# Reshaping a nanobody against the serine-protein kinase RsbW

The target, RsbW from Cytophagales: MKYSIKVPCCKSKLKTIRSFVDDTLGQYIISDIDLNMLVLAVDEVCANLIVHADKENHLSEECIVLNILVRKNTIVFEVIDFKDHGFDFSNYQEPKLDDLIKSRRKGGLGLMLVRRIMDDVEFKTTNSLNVCRMVKKMPVVNA

The starting nanobody: QVQLQESGGGLVQAGGSLRLSCAASGNTEDVMVYGWYRQAPGKEREFVAAIINGRITHYADSVKGRFTISRDNAKNTVYLQMNSLKPEDTAVYYCASGFGDYWGQGTQVTVSS

Modelled complex:
């Protein structure tokens, strides 16, 4: 089953993204703990993109698309940031824990948490797009 | 394994139109995104348009209002309708699945003045 939403890149849309994940995965038998952790991981990635866009004054002109692919034993999330210019994931590496502590970035600690929640996290960049793909391996049963 | 085959390129006068097609085959069931990219001589490959889950579309600023991406789910084919073509649109056009997971061979579009 495939699900997608497109929202403006602004802070007020984080609630919409969280509700979309919650409503979509609420159609399946998933524990409350697992669901909340998945919402947290997606929220953290989207929040980092929005905070970066805010600092660069690229708000509302940029779109975030969230894709959810539900399989028998896997949930895949793709967060897509459509930009003509600006932030480039190709130079972005997930910071080491020591670097996150030194930087005192709250969002950076959140990306470390995303890697603890997800079984795989991949960043992909083109000259116009940024993509974060997250995979969670878990049994998925229709409610 | 996804295979992509572009068609519909050619020579067209400025102001004209072309429709590109991209036939997708193989393990396409899990493909969420199809897109068109282009590469002009001496330039880097650039994004043109994407269609996500057969519904949500996104366009590069340079083609908005002139190009339309669409998908025929029954034929598993993605289209790029290109209207009001300009010499600056001259390029090899590539179909891609995902965001570059798989690529077609490309089709040449040449727009004469």
């Amino acid at each position: 089953m495939k699900y997608s939403i497109k929202v403006p890149c602004c802070k007020s849309k984080l609630k919409t993204i969280r509700s979309f994940v919650d409503d979509t995965l609420g159609q399946y038998i998933i524990s409350d703990i697992d669901l909340n952790m998945l919402v947290l991981a997606v929220d953290e990635v989207c929040a980092n993109l929005i905070v970066h866009a805010d600092k660069e004054n690229h708000l509302s002109e940029e779109c975030i698309v969230l894709n959810i692919l539900v399989r028998k034993n896997t949930i895949v999330f793709e967060v897509i940031d459509f930009k003509d210019h600006g932030f480039d994931f190709s130079n972005y590496q997930e910071p080491k824990l020591d670097d996150l502590i030194k930087s005192r970035r709250k969002g950076g600690l959140g990306l470390m948490l995303v890697r603890r929640i997800m079984d795989d996290v991949e960043f992909k960049t083109t000259n116009s797009l940024n993509v974060c793909r997250m995979v969670k391996k878990m049994p998925v049963v229709n409610a | 394994q996804v295979q992509l085959q572009e068609s519909g390129g050619g020579l067209v006068q400025a102001g004209g139109s072309l429709r590109l097609s991209c036939a997708a085959s193989g393990n396409t069931e899990d493909v969420m995104v199809y897109g068109w990219y282009r590469q002009a001589p001496g330039k880097e490959r650039e994004f043109v348009a994407a269609i996500i889950n057969g519904r949500i579309t996104h366009y590069a600023d340079s083609v908005k209002g002139r190009f339309t991406i669409s998908r025929d789910n029954a034929k598993n084919t993605v289209y790029l309708q290109m209207n009001s073509l300009k010499p600056e649109d001259t390029a090899v056009y590539y179909c891609a699945s995902g965001f570059g997971d798989y690529w077609g061979q490309g089709t040449q579009v040449t727009v004469s003045s």

The site lies mostly on the target's β-strands. They carry hydrophobic residues (I5, V65, L69, I80, F82, L129, V131) among polar and charged ones (K2, S4, K6, N67, E78, K124, R133), while loops add R71, D84 and S128.

All structures and binding effects here are computed, not measured. Each design is compared with its parent, the best design so far. Numbering is sequential along each chain and follows no antibody scheme.

## Design 1

The binder's V33 lies in CDR1, with unknown contacts because the starting nanobody cannot be placed reliably on the target. Could V33→I weaken the interaction?

Unlikely; predicted binding stays similar. The slightly larger side chain leaves the placement just as uncertain, and the swap is not kept.

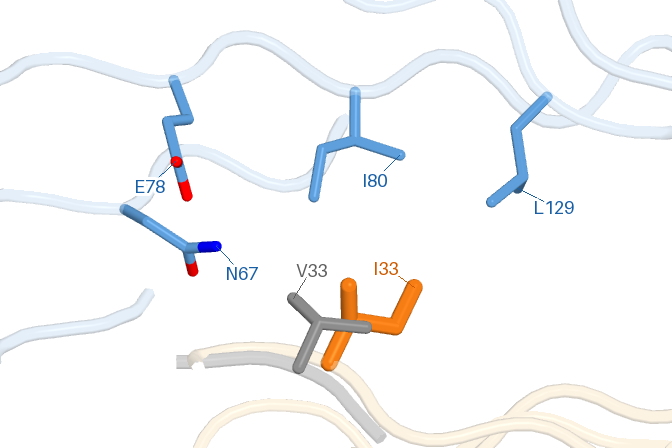
V33→I is shown with the old side chain gray, the new one orange, and target N67, E78, I80 and L129 blue. Each close-up shows one of several predicted models, with close polar atoms joined by dashes; the description keeps to bonds found in a majority of the models.

## Design 2

V33→I now joins A50→W, which puts a bulky ring in CDR2. Neither old residue has known contacts. Is this binder weaker or stronger?

Weaker, by prediction. Since V33→I alone changes little, the tryptophan is the likely cause, though there is no dependable structure to show why. The parent stays.

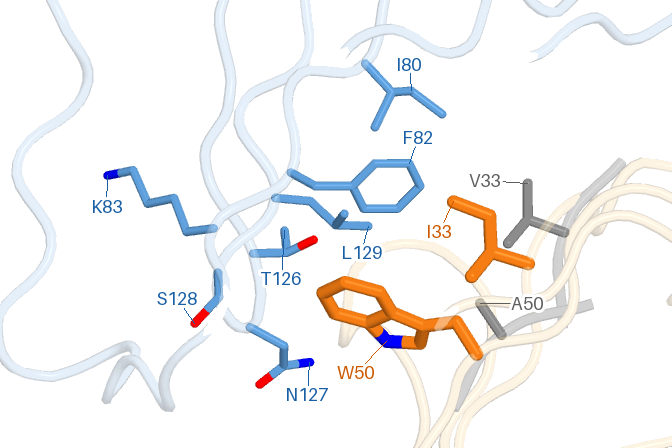
A50→W and V33→I appear with target residues including I80, F82 and L129.

## Design 3

The binder's H58, in CDR2, also has no established partner. What does H58→M, trading a polar ring for a flexible hydrophobic chain, do to affinity?

It lowers predicted affinity and is dropped. The complex remains uncertain, so contacts cannot explain the loss.

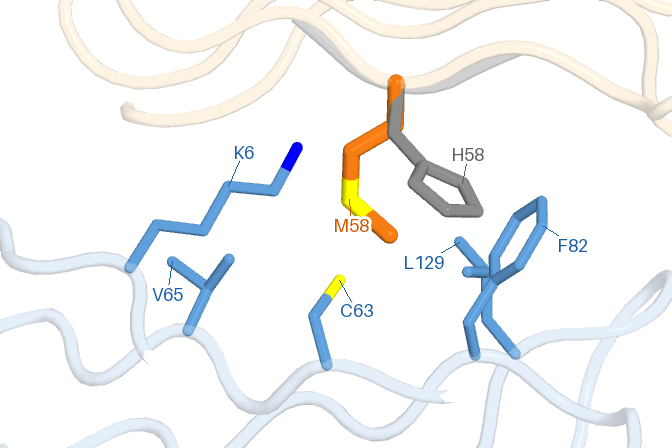
H58→M appears with target residues including K6, V65 and F82.

## Design 4

The binder's F99 sits in CDR3, its contacts likewise unknown. Could F99→W weaken the interaction?

Unlikely; it is predicted to strengthen it, and a credible binding arrangement emerges. W99 rests against target I80, F82, L129 and V131 and hydrogen-bonds to E78. Tryptophan plausibly suits this spot because its broad ring covers the hydrophobic patch while its NH, which phenylalanine lacks, can donate to the neighboring carboxylate. This design becomes the parent.

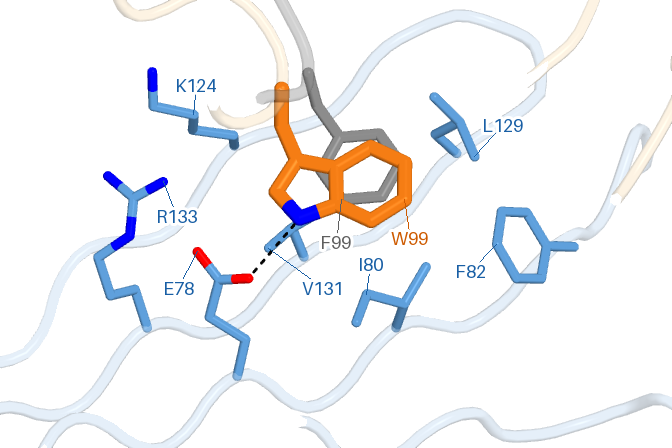
F99→W appears with target residues including E78, I80, F82, L129 and V131.

## Design 5

In the parent, H58 touches target F82, and W99 spans the hydrophobic patch and E78. Weaker or stronger: the binder with H58→Y and W99→Y?

Much weaker in the prediction, with no reliable placement left. Both swaps alter residues that meet target F82, but this pair alone cannot apportion the damage. Neither is kept.

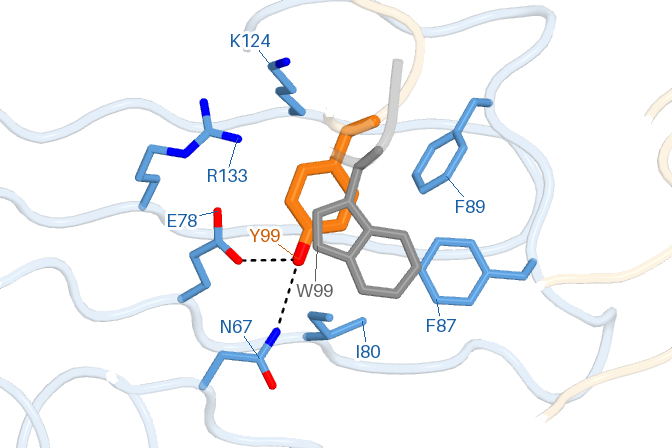
W99→Y appears with target residues including N67, E78 and I80.

## Design 6

The parent's W99 bonds to target E78 and touches I80, F82, L129 and V131. What does W99→Y alone do to affinity?

It lowers modelled affinity. Y99 still bonds to target E78 and touches I80 and V131, but loses F82 and L129. Elsewhere, binder F47 leaves target L129, binder D30 stops pressing against target R71, and binder N53 shifts its packing from target K2 to S4.

The hydrogen bond apparently cannot make up for a smaller ring. The steeper fall in design 5 also suggests that H58→Y does additional harm there. The parent stays.

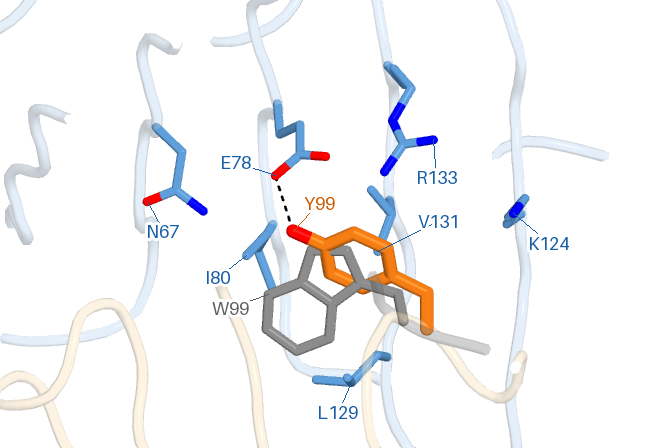
W99→Y appears with target residues including E78, I80, L129 and V131.

## Design 7

In CDR3, the backbone of G98 hydrogen-bonds to target R133. Binder D101 forms salt bridges with target K124 and R133, close to the like-charged E122. Could G98→Y with D101→Y weaken the interaction?

Yes, predicted binding falls sharply, and the nanobody no longer docks convincingly. Losing the carboxylate that pairs with two basic residues could be responsible, as could crowding from two new rings. Both swaps are discarded.

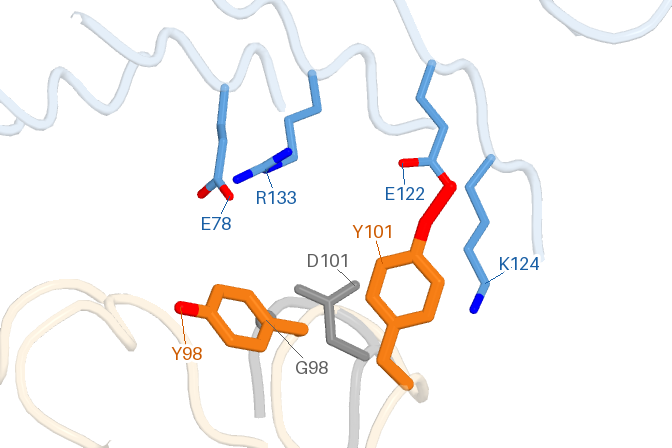
D101→Y and G98→Y appear with target E78, E122, K124 and R133.

## Design 8

D30 in CDR1 lies against target R71 and forms a salt bridge with it. T57 in CDR2 bonds through its backbone to target K6. Weaker or stronger: the binder with D30→V and T57→I?

Stronger, as computed, and both swaps enter the parent. V30 touches target R71 without the charge pairing, I57 has no lasting contact, and binder N53 loses its hold on target K2. These changes do not explain the gain, and neither swap can be credited alone.

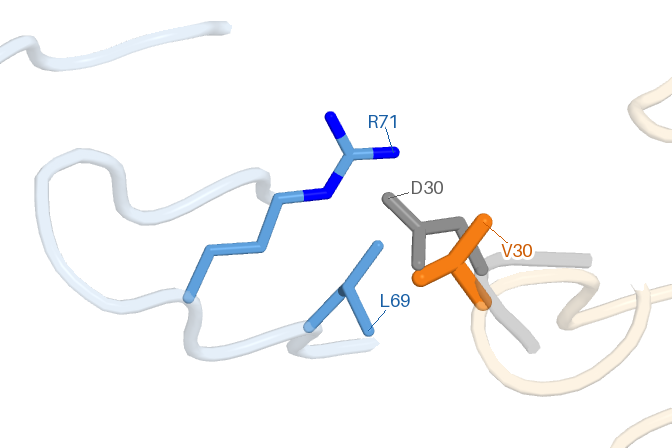
D30→V appears with target L69 and R71.

## Design 9

G100 in CDR3 only grazes target K124. What does G100→A do to affinity?

It greatly lowers predicted affinity, so glycine stays. A100 grazes the same lysine, leaving no explanation in the contacts. The loop may need a backbone shape that glycine adopts more easily, or it may lack room for even a methyl group.

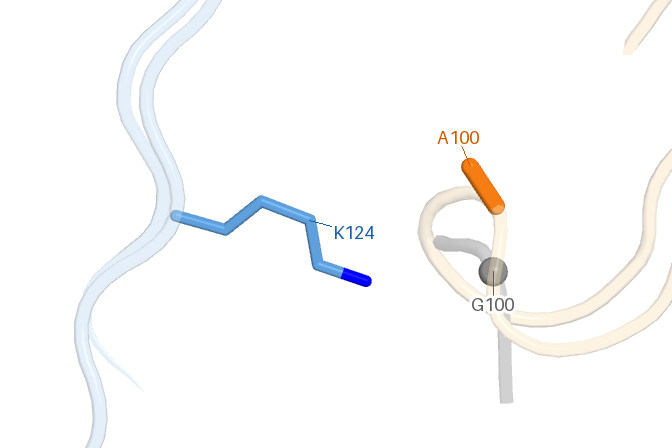
G100→A appears with target K124.

## Design 10

E29 in CDR1 bonds through its backbone to target K2. Binder W99 holds the hydrophobic patch and E78, and in this parent its backbone also bonds to target K124. Could E29→D with W99→F weaken the interaction?

Yes, weaker binding is expected, and the parent stays. D29 keeps its backbone bond. F99 still meets target I80, F82, L129 and V131 but bonds to neither E78 nor K124. Together with design 4, this points to the lost hydrogen bonds at position 99.

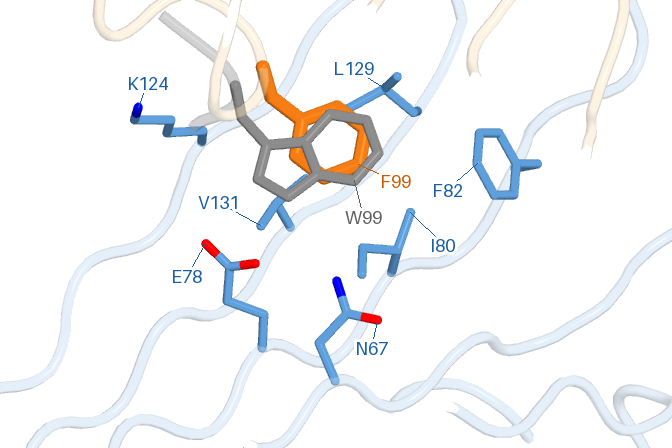
W99→F appears with target residues including E78, F82 and K124.

## Design 11

Target K124 and R133 both engage the parent's G98 backbone and its D101 carboxylate. Weaker or stronger: the binder with G98→P and D101→E?

Far weaker by prediction, with no trustworthy complex to inspect. Proline restricts the backbone and removes its NH, while glutamate keeps the charge but holds it farther out. Either could upset the loop's fit, and both are dropped.

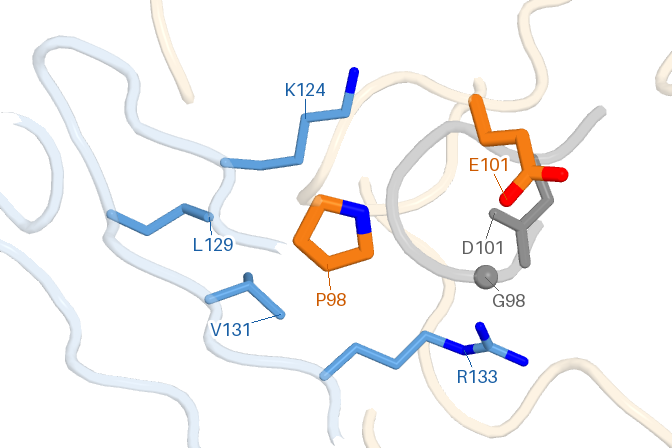
D101→E and G98→P appear with target K124, L129, V131 and R133.

## Design 12

The parent's E29 backbone still bonds to target K2, and its W99 engages target E78, K124 and the hydrophobic patch. What does E29→S with W99→F do to affinity?

It lowers computed affinity. S29 preserves the backbone bond, whereas F99 loses the hydrogen bonds and the contact with target F82. A loss alongside either aspartate or serine at 29 makes phenylalanine the likelier cause. The parent is unchanged.

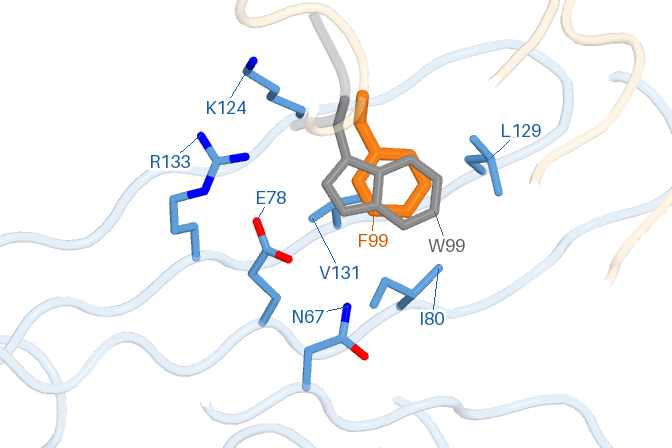
W99→F appears with target residues including E78, I80, L129 and V131.

## Design 13

M32 in CDR1 leans on target K2 and N67, and I56 in CDR2 on target S4. Could M32→R with I56→P weaken the interaction?

Yes, the predicted loss is large, and the placement becomes unreliable. Arginine may be repelled by target K2, and proline may distort CDR2, but their effects cannot be separated. Neither swap is retained.

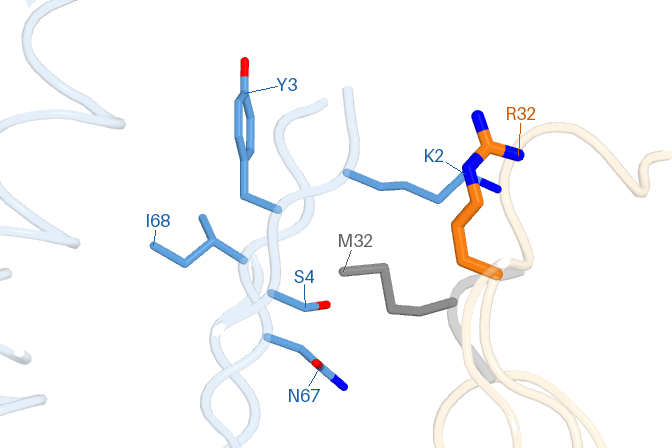
M32→R, laid onto the parent's pose, appears with target residues including K2, S4 and N67.

## Design 14

The parent's V30 touches target R71, and its G98 backbone bonds to target K124 and R133. Weaker or stronger: the binder with V30→D and G98→N?

Stronger in the model, and this becomes the parent. D30 regains the salt bridge with target R71, while N98 keeps only the backbone bond to R133. The restored charge pair may help, but design 8 improves while losing it, so the credit remains open. Position 98 evidently does not require glycine.

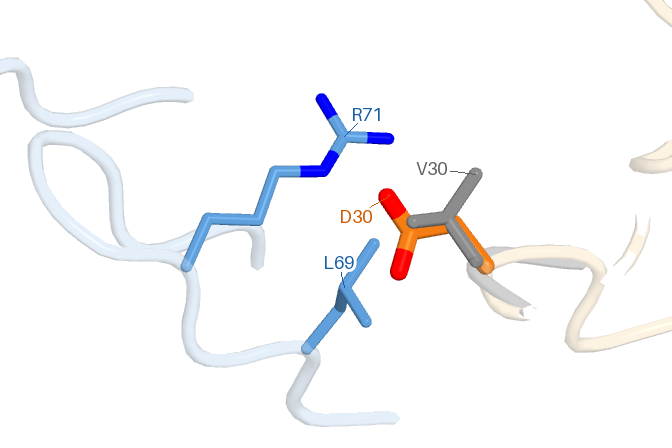
V30→D appears with target L69 and R71.

## Design 15

The binder's E29 backbone bonds to target K2, and R55 in CDR2 hydrogen-bonds to the backbone of target S4. What does E29→D with R55→D do to affinity?

It raises predicted affinity, and both swaps are kept. D29 retains its backbone bond, while D55 has no persistent partner. Binder N53 now touches target S4, and the binder's I57 backbone bonds to target K6. Binder M32 and I56 lose contact with target L69 and V65, respectively.

Replacing a positive charge with a negative one may help CDR2 settle along the strand bearing target K2 and K6, although neither swap is tested alone.

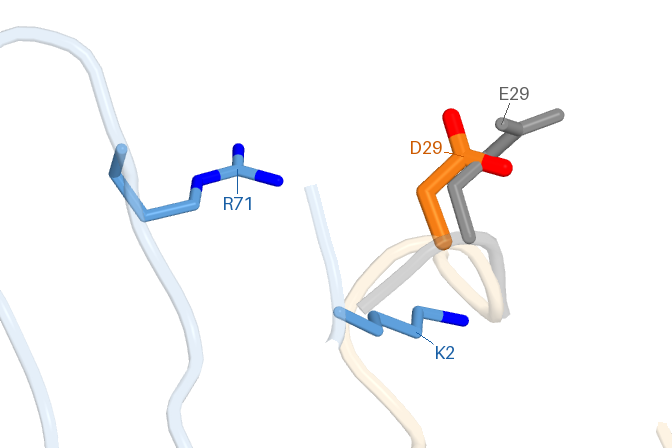
E29→D appears with target K2 and R71.

## The resulting nanobody

Design 15 is the best overall: QVQLQESGGGLVQAGGSLRLSCAASGNTDDVMVYGWYRQAPGKEREFVAAIINGDIIHYADSVKGRFTISRDNAKNTVYLQMNSLKPEDTAVYYCASNWGDYWGQGTQVTVSS

It carries E29→D, R55→D, T57→I, G98→N and F99→W, with position 30 back at aspartate. Its predicted binding is far better than that of the start, though confidence in the modelled interface is only moderate.

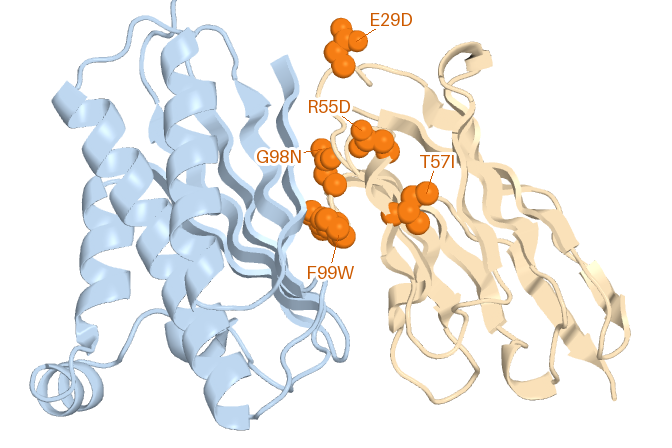
The whole complex shows the target in pale blue, the binder in pale orange, and side chains that differ from the start as orange spheres.

## What this target wants from a binder

The predictions most clearly favor tryptophan at binder position 99, where it both covers target I80, F82, L129 and V131 and bonds to E78. Tyrosine and phenylalanine each do only part of that job. Around it, they favor glycine at 100 and aspartate at 101, the latter facing target K124 and R133. Position 98 binds through its backbone and accepts glycine or asparagine.

Outside CDR3, the favored design sets binder F47 and H58 against target F82, and lays the hydrophobic M32, I52 and I56 across the target's first strand, V65 and N67. Binder residues 29, 31 and 57 make backbone bonds to target K2 or K6, so their side-chain needs are less clear. Aspartates at 29, 30 and 55 may suit this basic surface, but that evidence comes only from paired swaps.

The predictions argue against alanine at 100 and methionine or tyrosine at 58. They also disfavor three pairs whose members are not tested separately: G98→Y with D101→Y, G98→P with D101→E, and M32→R with I56→P.